# Editing an antibody against ribosomal silencing factor RsfS

A tryptophan set in a strand is the most distinctive residue of this site on RsfS, a ribosomal silencing factor from Eubacteriales. The site also takes in helical residues and loops that mix nonpolar and acidic side chains. The binder is an antibody Fv.

Target sequence: MEISERAKRIAEILDNKKAQDIVILKVADMTIISDYFVVASAPNVSHVQTLAEEVQLKLREEEGASPIRTEGEREGRWVVIDYGDVLVHIFHKEERGFYQLERLWKVEGNFYDYSAEHKEQ

Starting design: VH: QVQLVQSGAEVKKPGASVKVSCKASGYTSKIQIDHWVRQAPGQGLEWMGRILLPFGLTKYAPRLQDRVTMTRDTSTSTVYMELSSLRSEDTAVYYCARDTILFFAFGYWGQGTTVTVSS VL: DVVMTQSPLSLPVTLGQPASISCKSSQSLKKSKGNTFRNWFQQRPGQSPRRLIYESSSRDSGVPDRFSGSGSGTDFTLKISRVEAEDVGVYYCMQMSKQDETFGQGTRLEIK

Backbone model:
């Protein structure tokens, strides 16, 4: 699976801030919404909000990139950050299990389990 | 079984606004795209825009983007399309259509809402 | 800005005979130019449109197998192997992309 450098970098940022269950889905052939989804979760609202802030801060600092739109930051249950080519989904742990984005979008060859491939010591 | 039920017909004067609703029932998918398409009398289909549910992320047709707004109310499974500064050429049947994301567009259509703009 | 041009615009057909509707885009719809999806719709008199074909060649649920779609690049085609009375209506091709979604002008199919 080919993975964009921006999608990989976002996954790394989330991982550095201890996001859980980080996955990358290549969706360019499945929808017009984006080329990649980067999906992660956290156990509480405060952590979800921190992850969303950190992604935005780092991409602004490193790439001069600002999102086209964000949703859900105030509630901290499901945050969506739209960069056009990458759509970032940061879930509260409870919402992640309910929506099961992977089940909806996963097909053979389009899925990368970032957290599994990048376990920390 | 999925159903999209739209609000009733509207008659408006030039310069007014209209807001058409589209309520979904029978859905199990949590993430969907709602599209709006209109059809003037005797004419073809014109795409107006889309909204990604439940997030509310929108994209509008360039020639309408200054006048169209799409919103949602996830608690009632309802999407709204509002068109402002109405003109006689906005007279049309307005359709909502939904995409279960796996099928890439327009798998389900509402019944249509007739909007008539006349003085 | 992608323009979708259908041919023919009017298609009288004898019952039981094949029909073919062509659609040409003003720009290539290949994946290398971004993700672009191609669909076909049927609108029977007095009804809402109905999807027939998505992703160039996949039939929607409940669509008879006498309908087929094909094509690549700028050209794609809807075929009906044997036209039936219920096939009367207007047929639209459609493209969708990140930038926009556009319909062809429609092909009106009638029984001779």
């Amino acid at each position: 699976m080919e993975i964009s450098e921006r999608a990989k970098r976002i996954a790394e940022i989330l991982d550095n801030k201890k996001a859980q269950d980080i996955v990358i889905l290549k969706v360019a052939d499945m929808t017009i919404i984006s080329d990649y989804f980067v999906v992660a979760s956290a156990p509480n609202v405060s952590h979800v909000q921190t992850l969303a802030e950190e992604v935005q801060l780092k991409l602004r600092e490193e790439e001069g990139a600002s999102p086209i739109r964000t949703e859900g930051e105030r509630e901290g249950r499901w945050v969506v950050i739209d960069y056009g080519d990458v759509l970032v989904h940061i879930f509260h742990k409870e919402e992640r299990g309910f929506y099961q984005l992977e089940r909806l979008w996963k097909v053979e060859g389009n899925f990368y389990d970032y957290s599994a491939e990048h376990k920390e010591q | 079984q999925v159903q999209l039920v739209q609000s009733g017909a509207e008659v408006k004067k030039p310069g007014a606004s209209v807001k058409v609703s589209c309520k979904a029932s029978g859905y199990t998918s949590k993430i969907q795209i709602d599209h709006w398409v209109r059809q003037a009398p005797g004419q073809g289909l014109e795409w107006m825009g889309r909204i990604l549910l439940p997030f509310g992320l929108t994209k509008y047709a360039p020639r309408l983007q200054d006048r169209v707004t799409m919103t949602r109310d996830t608690s009632t499974s309802t999407v709204y399309m509002e068109l402002s500064s109405l003109r006689s050429e906005d007279t049309a049947v307005y359709y909502c259509a939904r995409d279960t994301i796996l099928f890439f567009a327009f798998g389900y259509w509402g019944q249509g809402t007739t909007v008539t703009v006349s003085s | 800005d992608v323009v979708m041009t259908q041919s023919p615009l009017s298609l009288p057909v004898t019952l039981g005979q094949p029909a073919s509707i062509s659609c040409k885009s003003s720009q290539s719809l290949k994946k290398s130019k971004g993700n672009t999806f191609r669909n076909w719709f049927q609108q029977r008199p007095g009804q809402s449109p109905r999807r027939l074909i998505y992703e160039s060649s996949s039939r929607d649920s409940g669509v008879p197998d006498r309908f087929s779609g094909s094509g690549s690049g700028t050209d794609f085609t809807l075929k009906i192997s044997r036209v039936e009375a219920e096939d009367v209506g207007v047929y639209y091709c459609m493209q969708m992309s990140k930038q926009d979604e556009t319909f062809g002008q429609g092909t009106r199919l009638e029984i001779k």

All structures and binding changes described here are computed predictions, and none is measured. Binder residues carry H: for the heavy chain or L: for the light chain, while target residues have no prefix. Numbering is sequential along each chain.

## H:F55N

What happens when this CDR-H2 phenylalanine becomes a small, polar asparagine?

Result: Computed binding goes down. Neither the start nor the mutant can be placed reliably on the target, so contacts cannot explain the loss. The start remains the running best.

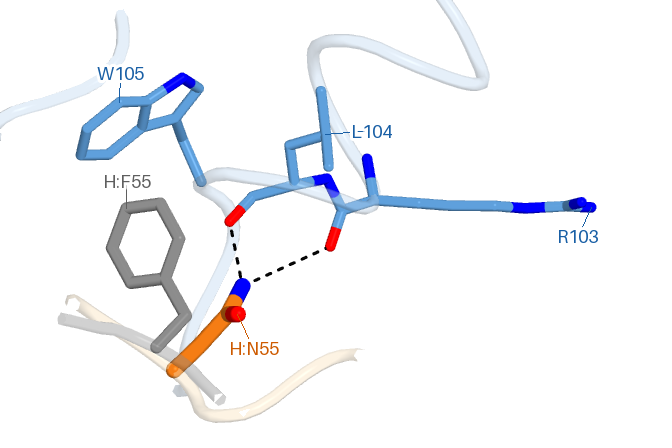
H:F55N is shown with target R103, L104 and W105, the old binder laid onto the new pose, with the old side chain gray, the new one orange and target residues blue. The close-ups each come from a single predicted structure, whose polar contacts are dashed; a bond that most other predictions lack is treated as absent in the text.

## H:K30L/H:I101P

How does the design fare with leucine for lysine in CDR-H1 and proline for isoleucine in CDR-H3?

Result: Predicted binding is essentially unchanged. The binding geometry is still uncertain, so little can be learned about either position. Neither edit is kept.

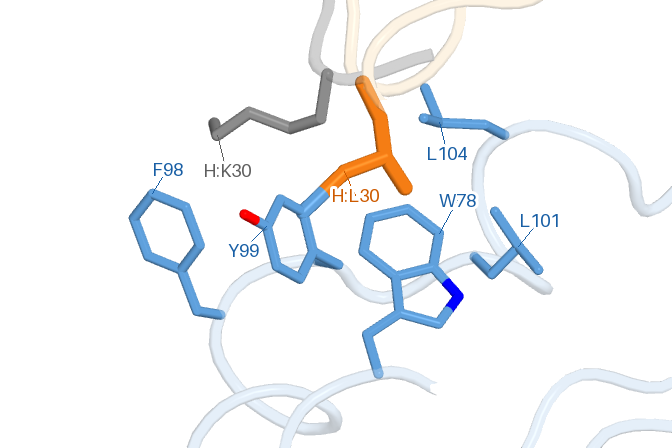
H:K30L is shown with target W78, F98, Y99, L101 and L104.

## L:K98T

What follows from trading a CDR-L3 lysine for a short, neutral threonine?

Result: The mutant is about level with the start by the score. With no dependable placement for either, the role of the charge cannot be read. The lysine stays.

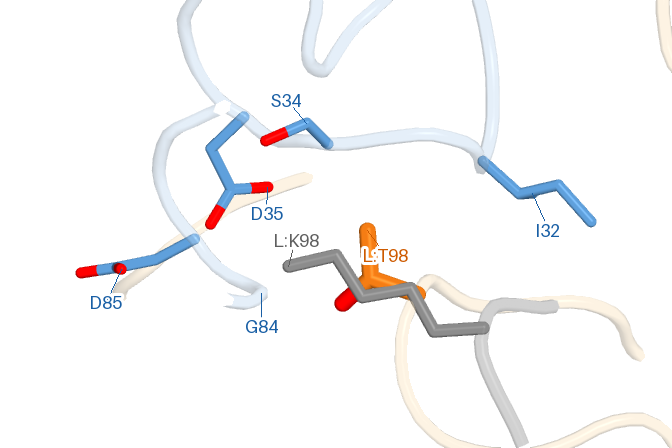
L:K98T is shown with target I32, S34, D35, G84 and D85.

## H:F55I

What happens when the CDR-H2 phenylalanine becomes a branched, aliphatic isoleucine?

Result: Computed binding goes up sharply. The model now settles on a placement, with H:I55 against the strand residues W78 and V80. A compact nonpolar side chain probably fits this hydrophobic surface better than a bulky ring or a polar amide. This mutant becomes the running best.

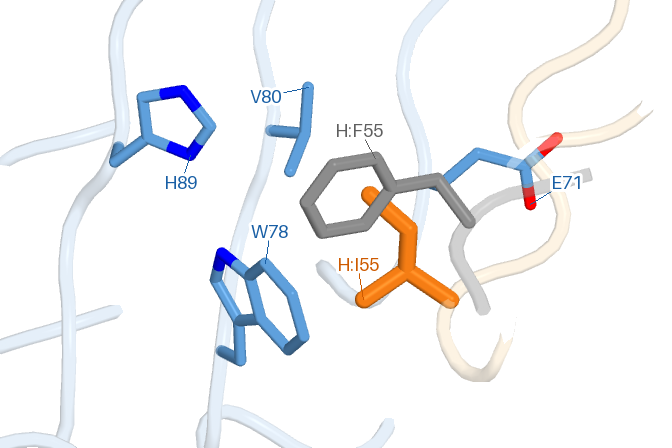
H:F55I is shown with target E71, W78, V80 and H89.

## L:K98R

Does it matter whether lysine or arginine supplies the positive charge in CDR-L3?

Result: Arginine brings a predicted gain. The lysine lies against I32, S34 and D35 and forms a salt bridge with D35. Arginine keeps that bridge, contacts I33, S34 and G84, and hydrogen-bonds to the G84 backbone. Its broad guanidinium group plausibly helps by engaging both target loops. The edit joins H:F55I in the running best.

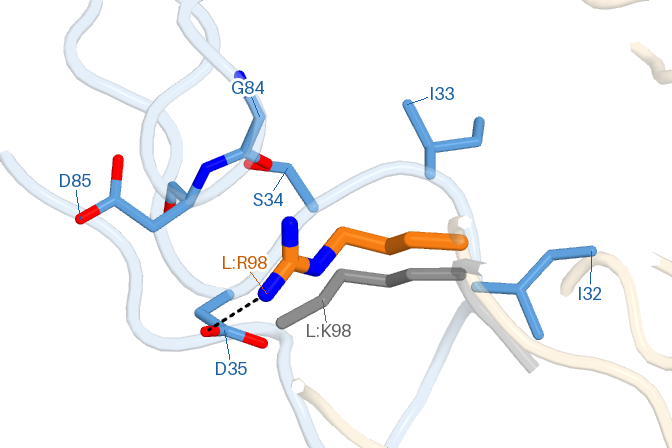
L:K98R is shown with target I32, I33, S34, D35, G84 and D85.

## H:I31L/H:F103I

What comes of leucine for isoleucine in CDR-H1, together with isoleucine for phenylalanine in CDR-H3?

Result: The pair is computed to be unfavorable. H:I31 nestles against W78, Y99 and L104, whereas leucine meets W78, L101 and W105. H:F103 has no consistent partner, while its replacement touches M30 and makes a backbone-to-backbone hydrogen bond with it.

Elsewhere H:L102 gains W105, but H:K30 loses F98, H:I55 loses E71 and H:L57 loses L87. These losses may outweigh the gains, though this mutant cannot separate its edits. Both are dropped.

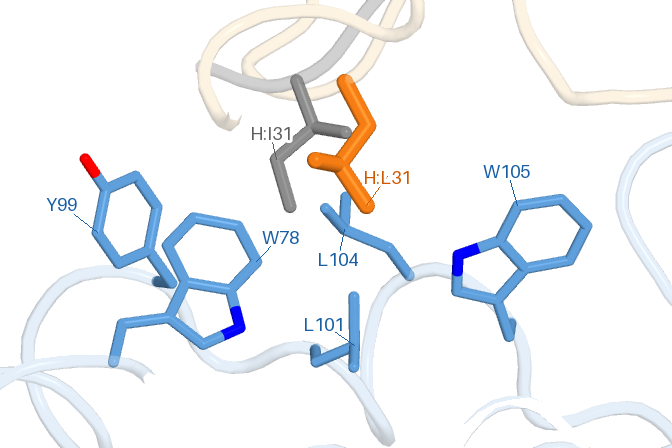
H:I31L is shown with target W78, Y99, L101, L104 and W105.

## L:K31Y

What does tyrosine do in place of this CDR-L1 lysine?

Result: It is expected to hurt. Neither residue touches the target consistently, so contacts leave the loss unexplained. Weaker long-range attraction to the target's acidic loops is one possibility. The running best stands.

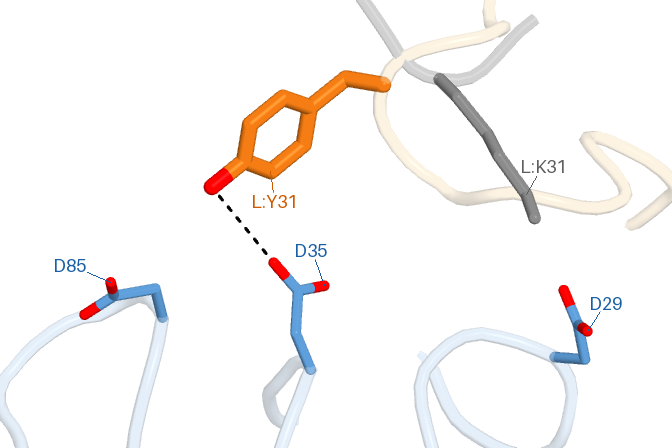
L:K31Y is shown with target D29, D35 and D85.

## H:F103M/L:S97K

How does a flexible methionine in CDR-H3 combine with a new lysine in CDR-L3?

Result: The mutant is inferior by the score. Methionine reaches M30, where phenylalanine has no lasting contact, and L:K97 only grazes I32, as serine does. Meanwhile L:N35 loses both its packing against A28 and its hydrogen bond to that backbone. This may contribute, but neither edit can be blamed alone, and neither is kept.

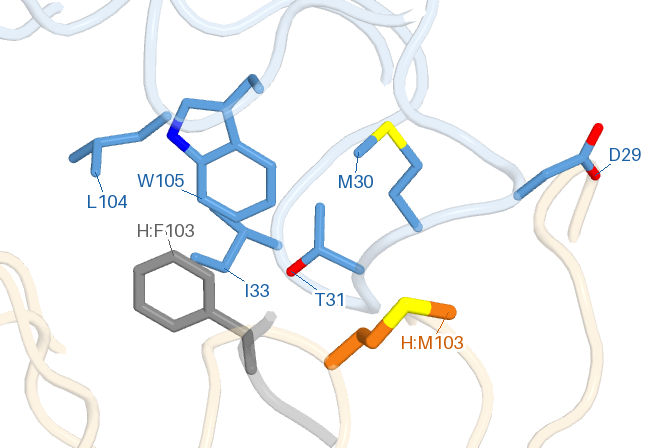
H:F103M is shown with target D29, M30, T31, I33, L104 and W105.

## H:I33T

What happens when this CDR-H1 isoleucine becomes threonine, also branched but smaller and polar?

Result: The predicted loss is large. H:I33 rests against the target's own I33, which threonine scarcely reaches. Shortening the side chain and adding a hydroxyl probably spoils an important hydrophobic contact. Isoleucine stays.

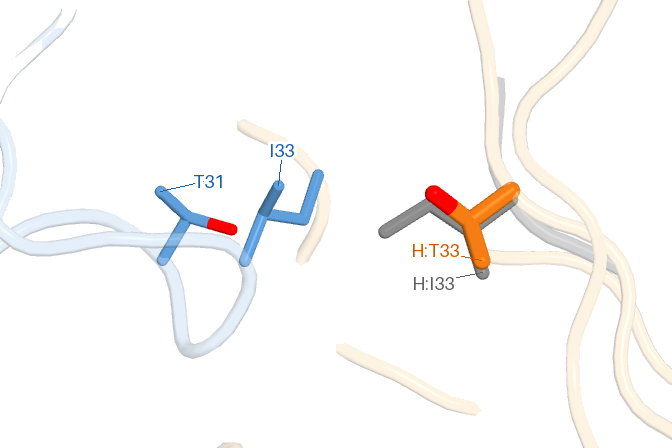
H:I33T is shown with target T31 and I33.

## H:I31L

How does this CDR-H1 leucine fare on its own?

Result: Computed binding goes down. Isoleucine's contacts with W78, Y99 and L104 give way to contact with W105, while H:K30 loses F98 and L:F37 loses M30. Since the two residues are isomers, branching probably decides the fit between the target's strand and helical residues. The edit is set aside.

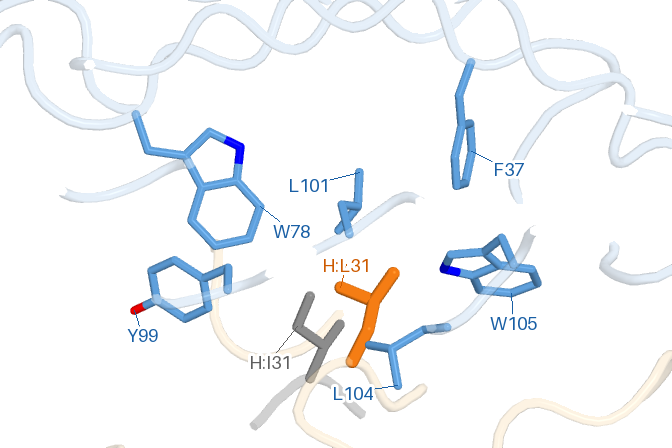
H:I31L is shown with target F37, W78, Y99, L101, L104 and W105.

## L:F37R

What follows when a CDR-L1 phenylalanine gives way to a charged arginine?

Result: The edit is computed to be strongly unfavorable. The ring lies along the target loop at D29, M30, T31 and I32, all of which arginine merely brushes. H:I101 gains I33, but H:I31 loses Y99 and H:R50 loses I32. Despite the acidic D29, this loop seems to prefer a broad nonpolar face to a positive charge. Phenylalanine stays.

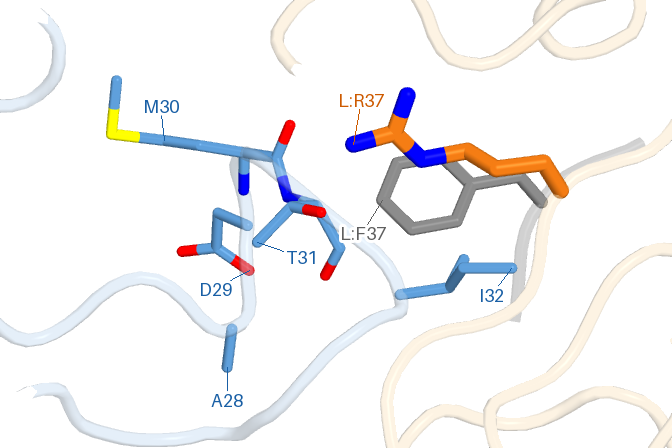
L:F37R is shown with target A28, D29, M30, T31 and I32.

## H:I55N

What does asparagine do at this CDR-H2 position when it replaces isoleucine?

Result: Computed binding goes down steeply. In the running best, H:I55 sits against E71, W78 and V80, but with asparagine the binder can no longer be placed reliably. The residues are similar in size, which suggests that this spot needs nonpolar character as well as compactness. Isoleucine is retained.

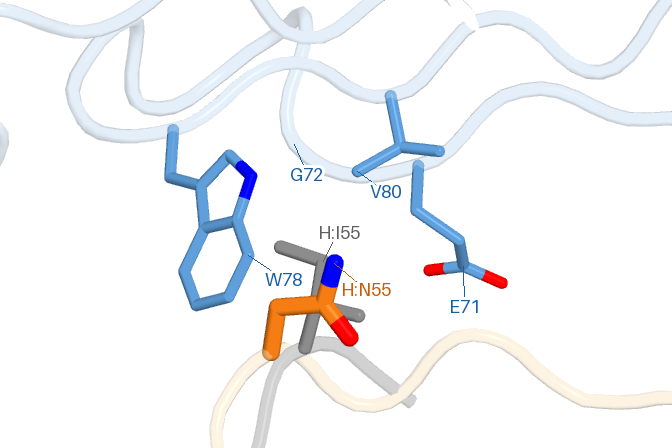
H:I55N is shown with target E71, G72, W78 and V80.

## H:L57I/L:K31P

What comes of isoleucine for leucine in CDR-H2, with proline for lysine in CDR-L1?

Result: The mutant is far inferior by the score. H:L57 spans R69, E71, V80, D82 and L87 on the strands, and isoleucine gives up D82 and L87. H:I31 also loses Y99, while H:L102 gains L104. Neither L:K31 nor L:P31 holds a target contact. Poorer coverage of the strands may be responsible, but proline also removes a charge and may reshape its loop. Both edits are dropped.

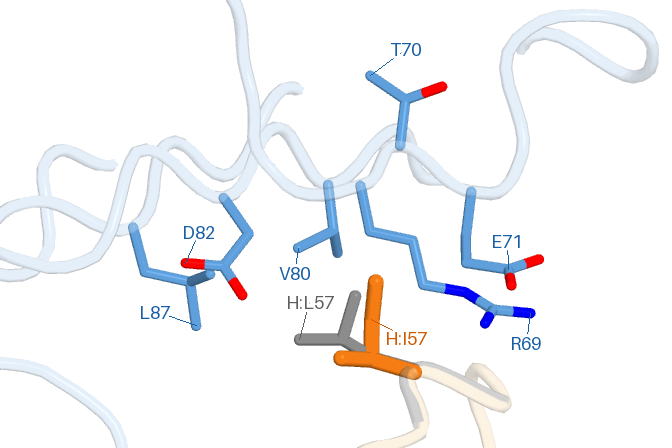
H:L57I is shown with target R69, T70, E71, V80, D82 and L87.

## H:I101P/H:L102R

How does CDR-H3 fare with proline and arginine in place of neighboring aliphatic residues?

Result: The predicted gain is large, though the contacts do not explain it. Neither H:I101 nor H:P101 engages the target steadily. H:L102 skims M30 and L104, arginine skims M30 and V107, and L:N35 loses its packing and hydrogen bond at A28, so those interactions appear dispensable.

Proline might stiffen the loop, or arginine might suit an exposed position near an acidic target, but neither edit can take the credit alone. Both enter the running best.

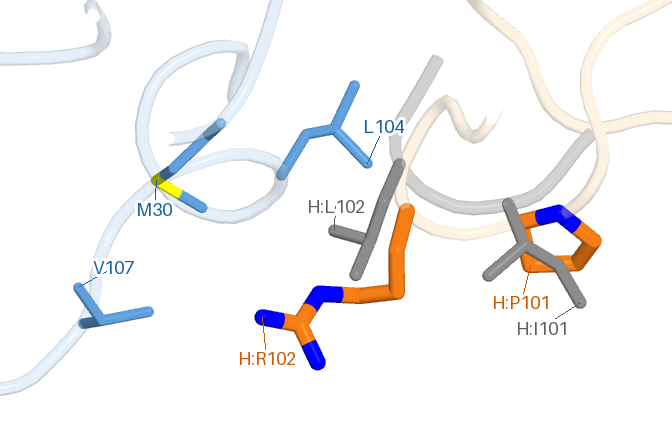
H:I101P/H:L102R is shown with target M30, L104 and V107.

## What RsfS wants from a binder

The overall best design carries H:F55I/H:I101P/H:L102R/L:K98R. It is far superior to the start by the score, and its interface is modelled with confidence.

Final design: VH: QVQLVQSGAEVKKPGASVKVSCKASGYTSKIQIDHWVRQAPGQGLEWMGRILLPIGLTKYAPRLQDRVTMTRDTSTSTVYMELSSLRSEDTAVYYCARDTPRFFAFGYWGQGTTVTVSS VL: DVVMTQSPLSLPVTLGQPASISCKSSQSLKKSKGNTFRNWFQQRPGQSPRRLIYESSSRDSGVPDRFSGSGSGTDFTLKISRVEAEDVGVYYCMQMSRQDETFGQGTRLEIK

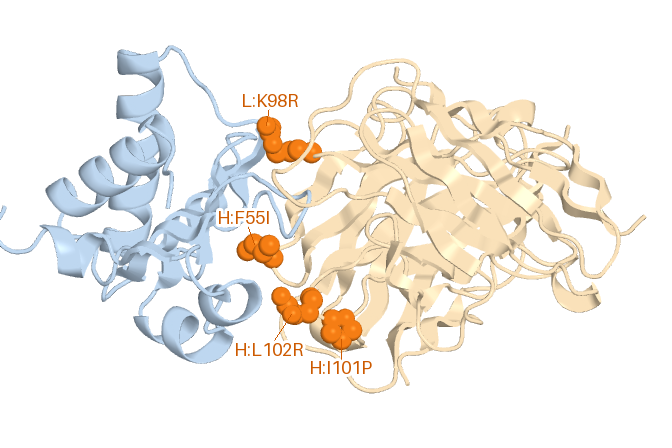
The final complex is shown with the target pale blue, the binder pale orange and side chains that differ from the start as orange spheres.

The predictions favor closely fitted aliphatic side chains on the target's strands and helical residues: compact H:I55 on W78 and V80, H:L57 reaching D82 and L87, and H:I31 among W78, Y99, L101 and L104. Around them, H:P54 meets W78 and Y99, H:K30 hydrogen-bonds to the F98 backbone, and H:F103 now rests on L104 and W105.

On the loops, they favor aromatic L:F37 along A28 to I32, nonpolar H:I33 against I33, and L:R98 in a salt bridge with D35. H:R50, L:M96 and L:E101 gather around I32, and L:N35 hydrogen-bonds to the D29 backbone. In CDR-H3, H:P101 and H:R102 are favored as a pair despite little direct contact.

The predictions argue against polar or charged replacements for H:I33, H:I55 and L:F37, and against a bulky ring in place of H:I55. Even exchanging isoleucine for leucine calls for care, since at H:I31 that alone is expected to hurt.